# Designing a minibinder for a YscD cytoplasmic domain-containing protein

The target is a YscD cytoplasmic domain-containing protein from unclassified Bdellovibrionales.

Target sequence: MIAIEFTKSPDEDILNCRYERLQRKITVGSTRNHNIIISDPEINNSTMTLSTDQDGVWVDNNDKHNYYLSNQKKVSGKKLHHINDEITIGKTTFKIIHYKHQTHPDKITEFKYLKKQQEHKNPSLKLLLEKLKHELKNITFKSFENEQ

Starting binder: MLEFVSPRIYKNGFVQIYFKDEERGESVEFLSQLLKDKDGNRYYNVLIIRRKLIKGKIKEKIRRIIVPLN

Co-folded model of the target and the binder:
Amino acid sequence: MIAIEFTKSPDEDILNCRYERLQRKITVGSTRNHNIIISDPEINNSTMTLSTDQDGVWVDNNDKHNYYLSNQKKVSGKKLHHINDEITIGKTTFKIIHYKHQTHPDKITEFKYLKKQQEHKNPSLKLLLEKLKHELKNITFKSFENEQ
Amino acid sequence: MLEFVSPRIYKNGFVQIYFKDEERGESVEFLSQLLKDKDGNRYYNVLIIRRKLIKGKIKEKIRRIIVPLN
């Protein structure tokens, strides 16, 4: 589990919002393939990886030729971080709020966790997320099979 | 297995949720938009987009559902 809070961002949707994920390894970036999606014109195509072990949260910009700021110091590649450490990439800054090194949860458990986080903030999302949880349980790819 | 990749909630009411299975080349994406019908009732229009990599090509199947808010 990794929890972060964005303290600076050009993206008003994420500013002062807490993001909690149950995974041991998550990605932050500008596309739908990232676990936490941010909009920052200075970080197009960049991917930052956060991963836990027993010692803390490893932050990796996956780019030896560029840097990010770790508590206002330039860092490249992978570095160990702890609670209250601040990470800056582009115009976006986030703080590590909490972490726990744990077993990777299944997709239903992760979705229940998301639902719990969101329904307090936005009651209209409760109905949506309940329906999507039901749809997710019934997802199959058998209809793509032509002939076996 | 499908792994949770992202949820993003936008202030314009758009909601995106994405799961993928890299090993199987499979994904599902929920694209939800908050709308009003002609009578002013609010609802989510949800696209459920399934994708599968088959013989080097991505095939896609889309289903639509409505989630009423009232």
């Amino acid at each position: 589990m990794i929890a972060i809070e964005f303290t600076k961002s050009p993206d008003e949707d994420i500013l002062n919002c807490r993001y909690e994920r149950l995974q041991r390894k998550i990605t932050v970036g500008s596309t739908r393939n990232h676990n936490i999606i941010i909009s920052d014109p200075e970080i197009n195509n960049s991917t930052m990886t956060l991963s836990t072990d027993q010692d803390g949260v490893w932050v990796d910009n996956n780019d030896k030729h560029n840097y990010y700021l770790s508590n206002q110091k330039k860092v490249s590649g992978k570095k160990l971080h702890h609670i209250n450490d601040e990470i800056t990439i582009g115009k976006t800054t986030f703080k590590i709020i909490h972490y726990k090194h744990q077993t990777h949860p299944d997709k239903i458990t992760e979705f229940k966790y998301l639902k719990k986080q969101q329904e307090h903030k936005n009651p209209s999302l409760k109905l949506l997320l309940e329906k999507l949880k039901h749809e997710l349980k019934n997802i199959t790819f058998k209809s793509f099979e032509n002939e076996q | 297995m499908l792994e949770f990749v992202s949820p993003r909630i936008y202030k314009n009411g758009f909601v995106q949720i994405y799961f993928k299975d890299e090993e199987r080349g499979e994904s599902v994406e929920f694209l939800s938009q908050l709308l009003k019908d002609k009578d002013g009732n609010r609802y989510y229009n949800v696209l459920i987009i399934r994708r599968k990599l088959i013989k080097g090509k991505i095939k896609e199947k889309i289903r639509r559902i409505i989630v009423p808010l009232n």

All structures and binding outcomes here are computed predictions, not measurements.

## The first strand and its neighboring loop

Problem: Binder Ser6 hydrogen-bonds to the target's Arg32 backbone and rests against Asn35 and Ile37. Is S6H at least as good as the starting design?

Solution: Yes, it matches it in predicted binding. Histidine keeps these contacts and also leans on target Arg32, apparently to little benefit. Serine stays.

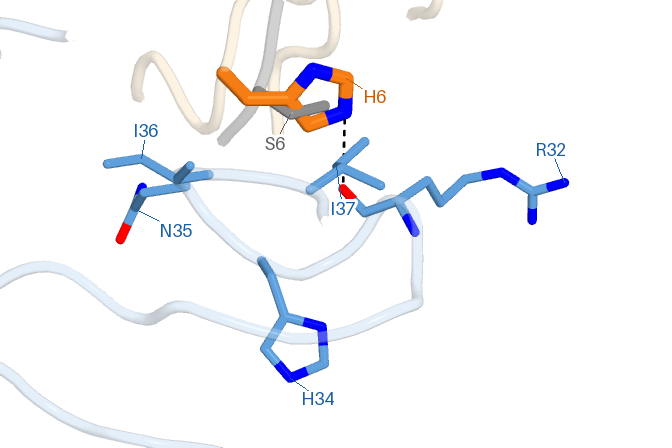
S6H near target Arg32, Asn35 and Ile37, with the old side chain gray, the new one orange and target residues blue. Throughout, dashed lines are the polar contacts of just the one model drawn; some don't hold up in repeat predictions, and the text doesn't count them.

Problem: Binder Tyr10 only grazes target Asp13. Does Y10R improve binding?

Solution: Yes, predicted binding improves, and this becomes the working design. Arginine forms a salt bridge with target Asp13. Pairing opposite charges probably helps, although binder Arg8 gives up its own bridge to that aspartate.

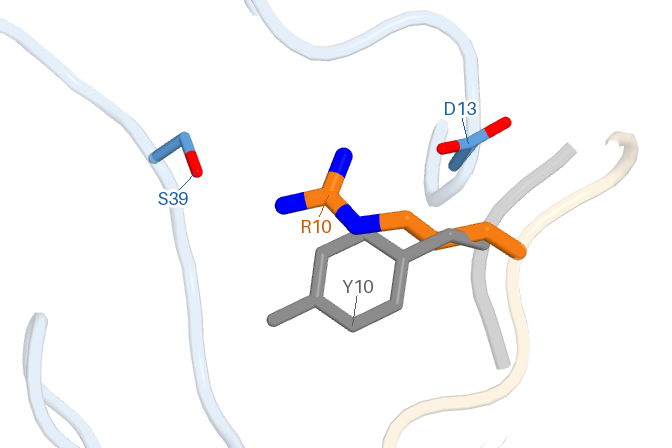
Y10R beside target Asp13 and Ser39.

Problem: Binder Leu2 lies against target Lys107 and Phe141. Does L2M give the target a stronger partner?

Solution: No, a computationally equivalent one, so leucine stays. Methionine touches the same residues, suggesting that either hydrophobic side chain serves.

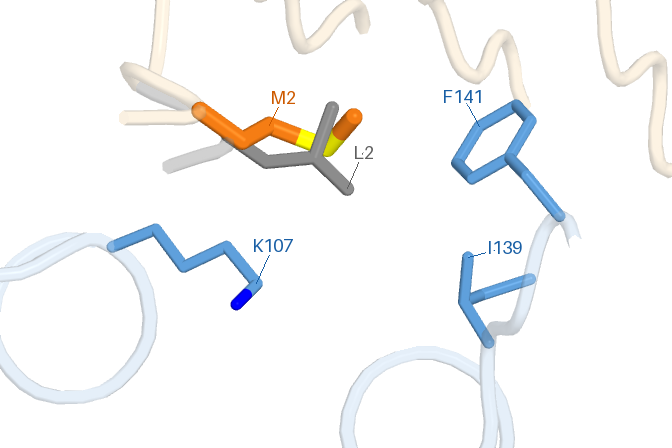
L2M with target Lys107, Ile139 and Phe141.

## Around the target's helices and Arg32

Problem: Binder Lys52 and Ile54 both contact target Phe144. Does K52E+I54V bind better?

Solution: No, it is predicted to bind worse and is dropped. Glu52 hydrogen-bonds to target Ser143, while the shorter Val54 finds no lasting contact. Losing cover over the target's aromatic ring is a plausible cost.

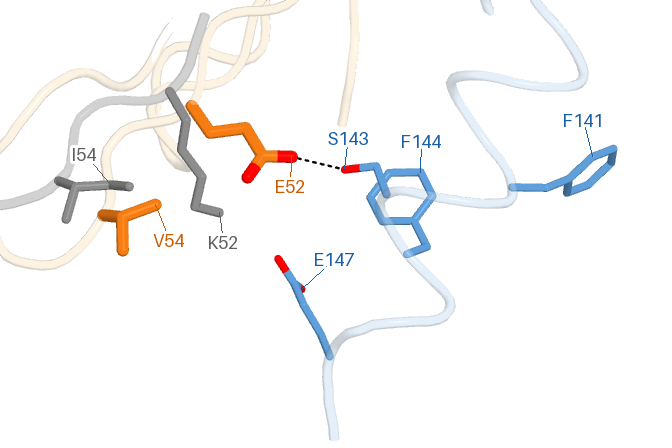
K52E+I54V near target Phe141, Ser143 and Phe144.

Problem: Binder Gln16 brushes target Arg32 and Ile37, while binder Leu69 meets target Leu127. Does Q16Y+L69W at least equal the working design?

Solution: Yes, it surpasses it in the prediction, and both mutations carry forward. Tyr16 settles against target Arg32, and Trp69 against target Ser124. Larger rings may cover more surface, but this pair cannot show which one matters.

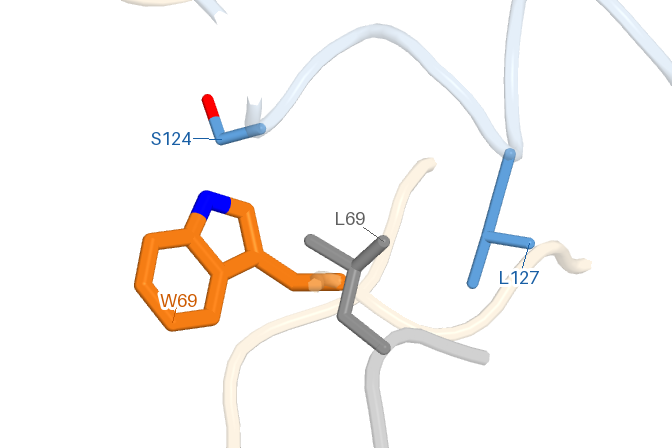
L69W beside target Ser124 and Leu127.

Problem: Binder Ser32 touches target Leu128, and binder Arg51 sits near the like-charged target Arg32. Does S32Y+R51W improve binding?

Solution: No, predicted binding declines sharply, and the mutant is discarded. Tyr32 reaches target Leu125 and Leu128, Trp51 hardly engages, and binder Arg10 loses its bridge to target Asp11. Added bulk may unsettle the fit, outweighing any relief from charge repulsion.

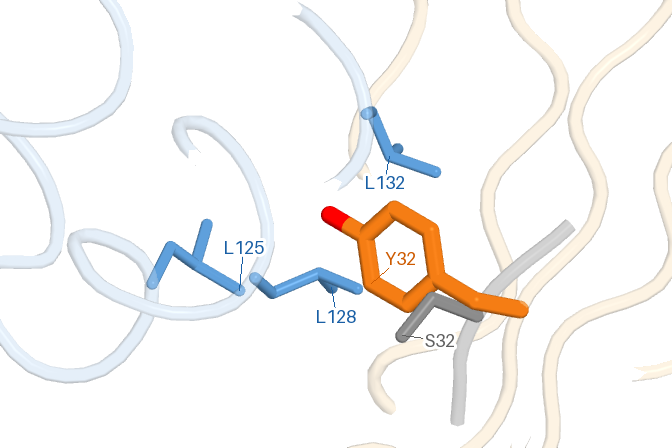
S32Y among target Leu125, Leu128 and Leu132.

Problem: Binder Pro7 contacts target Leu114, and binder Arg10 bridges to target Asp11 and Asp13. Does P7M+R10Y make a stronger partner?

Solution: Yes, a stronger one is predicted, and it becomes the working design. Met7 retains the contact with target Leu114, Tyr10 merely skims Asp13, and binder Glu3 gains a bridge to target Lys107. Methionine may suit a strand on this hydrophobic surface better than rigid proline, though it is not tested alone. Arg10 is evidently dispensable here.

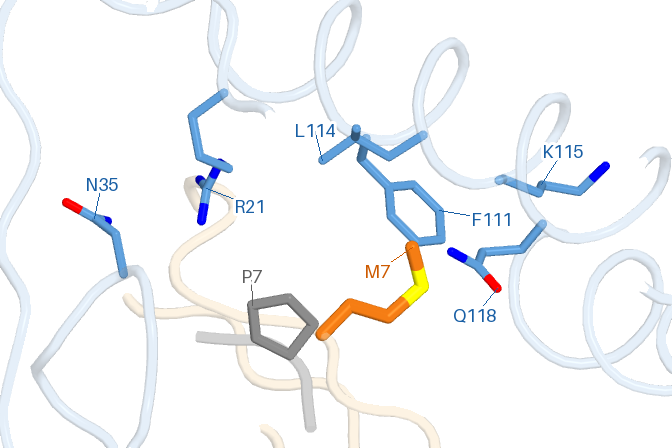
P7M near target Phe111, Leu114 and Gln118.

## Facing Phe141 and the adjoining surface

Problem: Binder Ser27 scarcely reaches target Phe141. Does S27R bind better?

Solution: No, modelled binding stays about the same, so serine remains. Arginine makes no persistent target contact, and gains and losses elsewhere seem to cancel.

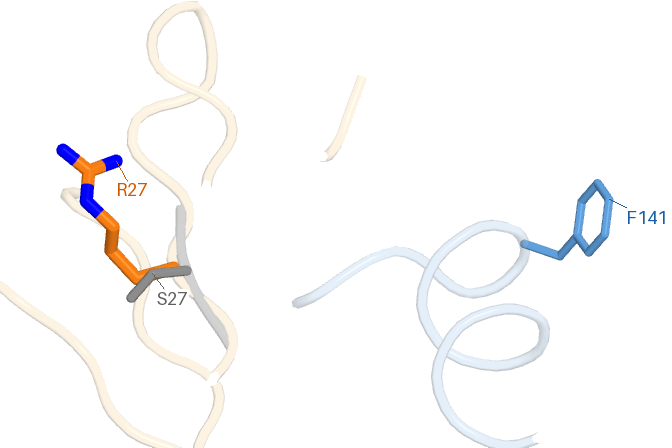
S27R near target Phe141.

Problem: Binder Glu26 rests on target Phe141, and binder Ser32 on target Leu128. Does E26H+S32L hold level with the working design?

Solution: No, it falls far short in the prediction and is set aside. His26 leaves target Phe141, as does binder Leu2. Leu32 touches target Leu128 and Leu132, but binder Val15 loses Leu128 and binder Ile9 loses Leu125. A larger residue at 32 may crowd its neighbors, though the change at 26 could also be responsible.

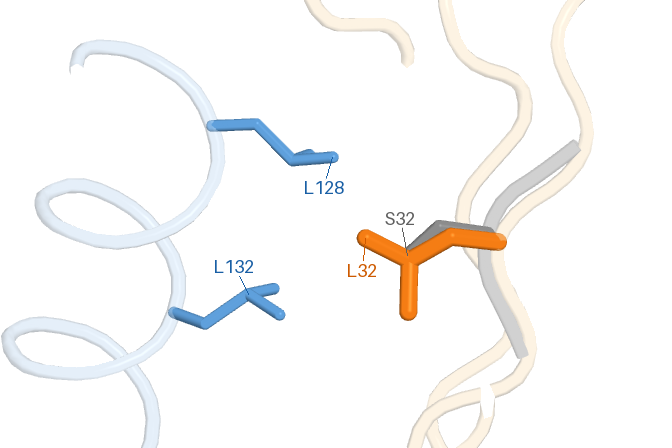
S32L against target Leu128 and Leu132.

Problem: Binder Leu2 and Glu26 both lean on target Phe141. Does L2Q+E26M improve binding?

Solution: No, computed binding declines, so neither mutation is kept. Both new side chains miss target Phe141, and binder Arg50 and Lys52 lose it too. Uncovering that ring probably explains the setback.

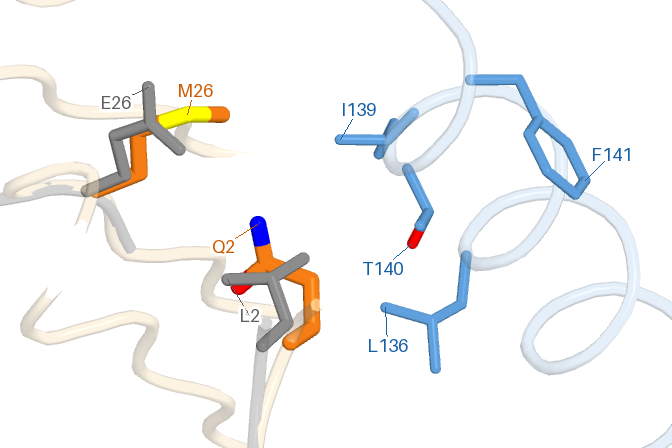
L2Q+E26M near target Leu136, Ile139 and Phe141.

## The sheet edge and central face

Problem: Binder Leu2 contacts target Phe141, and binder Lys20 hydrogen-bonds to target Asn33. Does L2N+K20E make a stronger partner?

Solution: No, the prediction is a much weaker one, which is rejected. Neither new residue holds on to the target, and binder Glu3 loses its bridge to target Lys107. A short polar group at 2 and a reversed charge at 20 could each loosen the fit.

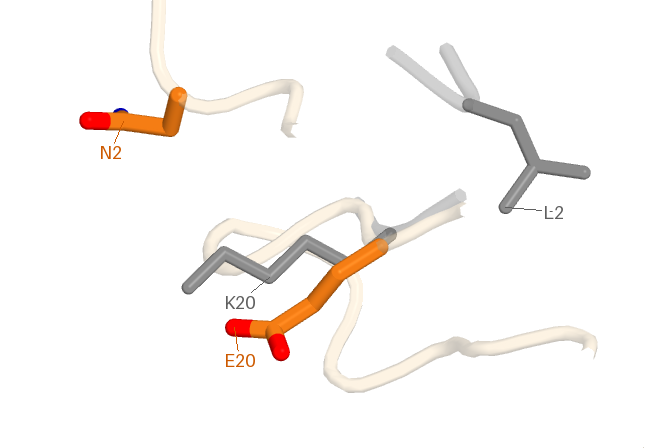
L2N+K20E, with the old binder laid onto the new pose and no target residue near enough to draw.

Problem: Binder Val5 makes backbone hydrogen bonds with target Arg21 and Asn35 and touches Asn33. Binder Phe19 nestles against target Ile108, Phe111 and Leu136. Does V5F+F19D bind better?

Solution: No, it is predicted to bind far worse and is abandoned. The binder shifts position, with Phe5 now against target Lys107, Glu110 and Leu136, and Asp19 bridging to Lys107. That bridge likely cannot replace an aromatic ring in a hydrophobic patch, although the bulkier Phe5 may share the blame.

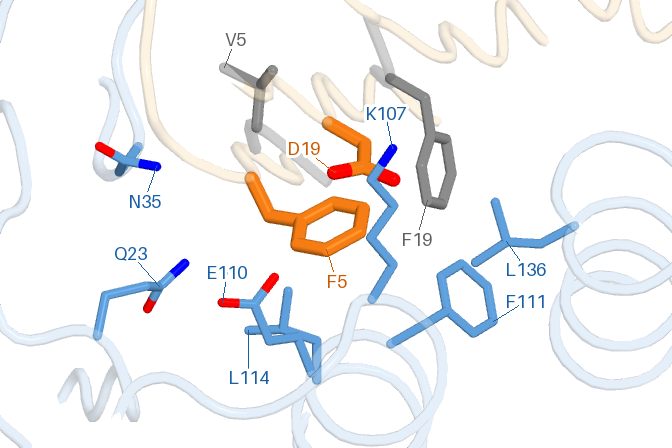
V5F+F19D around target Asn35, Lys107, Phe111 and Leu136.

Problem: Binder Glu29 makes only glancing contact with target Arg32. Does E29Y at least equal the working design?

Solution: Yes, it matches it in the model, but without a gain glutamate stays. Tyrosine lies against target Arg32, a contact that seems to add little.

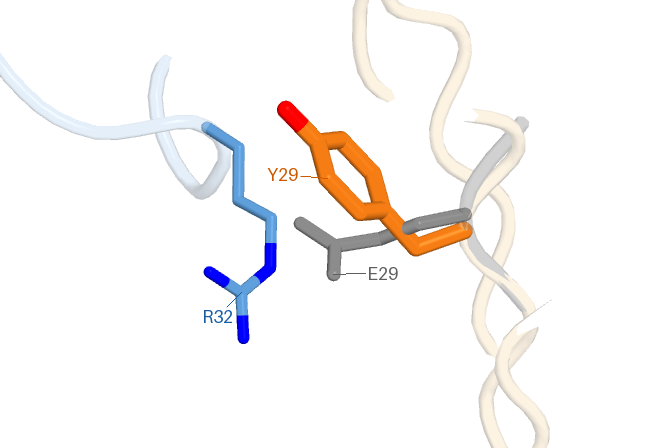
E29Y beside target Arg32.

Problem: Binder Ile9 touches target Gln118 and Leu125, while binder Phe30 covers target Leu132, Glu135 and Leu136. Does I9L+F30H improve binding?

Solution: No, predicted binding declines, and the working design stands. Leu9 preserves its contacts, but His30 keeps only target Leu132. The smaller, more polar ring is the likelier cause, though it is not tested separately.

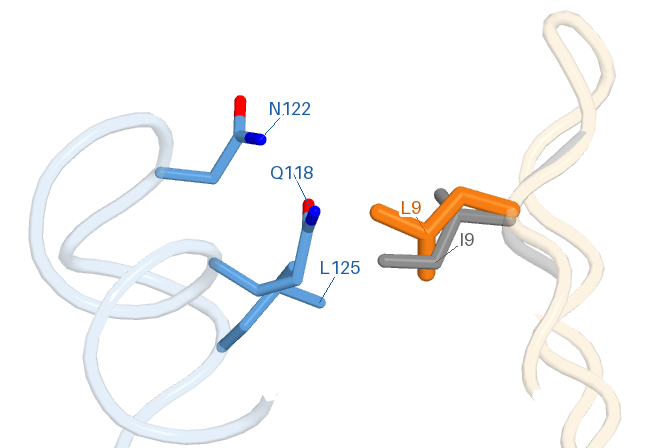
I9L near target Gln118, Asn122 and Leu125.

Problem: Binder Phe4 sits among target Arg21, Lys107, Phe111 and Leu114. Does F4L make a stronger partner?

Solution: No, an equivalent one is predicted, so phenylalanine remains. Leucine keeps target Arg21 and Phe111, while binder Met7 extends to Phe111 and Gln118, perhaps compensating for the lost ring.

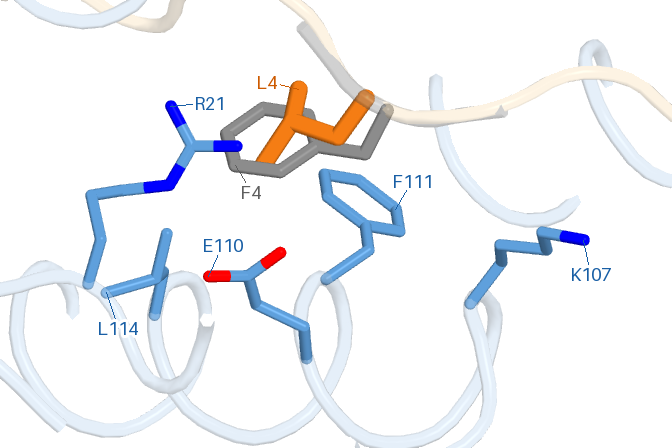
F4L among target Arg21, Lys107, Phe111 and Leu114.

Problem: Binder Tyr16 presses against target Arg32 and Ile37. Does Y16Q bind better?

Solution: Yes, predicted binding goes up, and glutamine is kept. It only brushes those residues, while binder Ser6 regains its hydrogen bond to the target's Arg32 backbone and binder Arg8 settles on target Ile37. Tyrosine may have been in their way, which hints that Trp69 supplied the earlier gain.

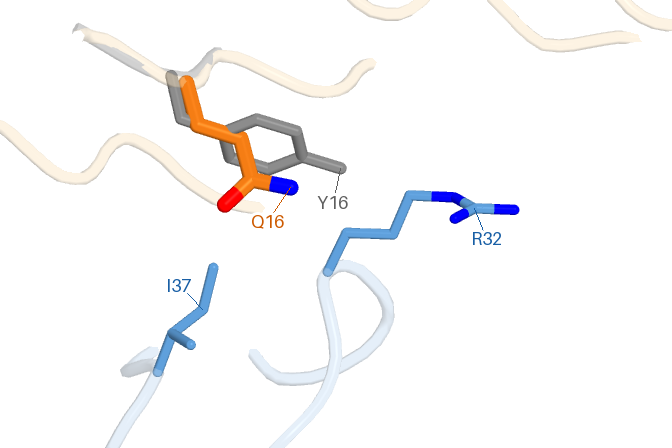
Y16Q beside target Arg32 and Ile37.

## What this target wants

That mutant is the best overall, predicted to bind far better than the start. With positions 10 and 16 restored, it differs only by P7M+L69W.

Final binder: MLEFVSMRIYKNGFVQIYFKDEERGESVEFLSQLLKDKDGNRYYNVLIIRRKLIKGKIKEKIRRIIVPWN

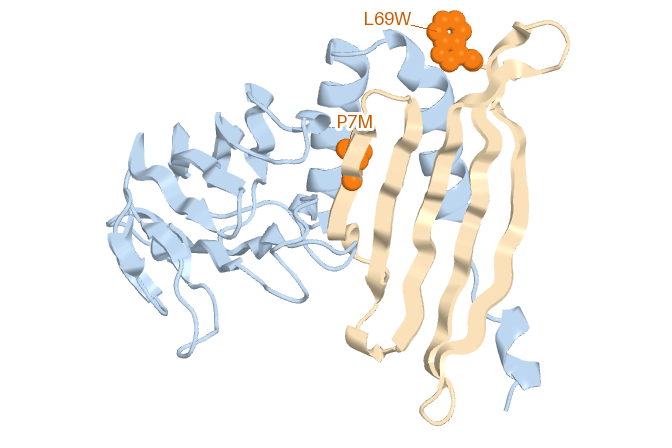
The final complex, with the target pale blue, the binder pale orange and side chains that differ from the start as orange spheres.

The predictions favor a first strand that hydrogen-bonds to target Arg21, Arg32, Asn35 and Ile37 through binder residues 5, 6 and 8, alongside hydrophobic cover for the target's helices. Binder Phe19 and Phe30 serve the patch around target Phe111, Leu132 and Leu136, with phenylalanine or leucine at 4, methionine at 7 and tryptophan at 69 extending the contact.

They also favor keeping target Phe141 and Phe144 covered, using leucine or methionine at binder position 2 together with Glu26, Arg50, Lys52 and Ile54. Complementary charges line the interface: binder Glu3 with target Lys107, binder Arg8 with target Asp11, and binder Arg63 with target Glu135.

The predictions discourage tyrosine at binder position 16 and, on the less certain evidence of paired mutations, bulk at 32, polar replacements at 2, 19 or 30, and glutamate at 20 or 52.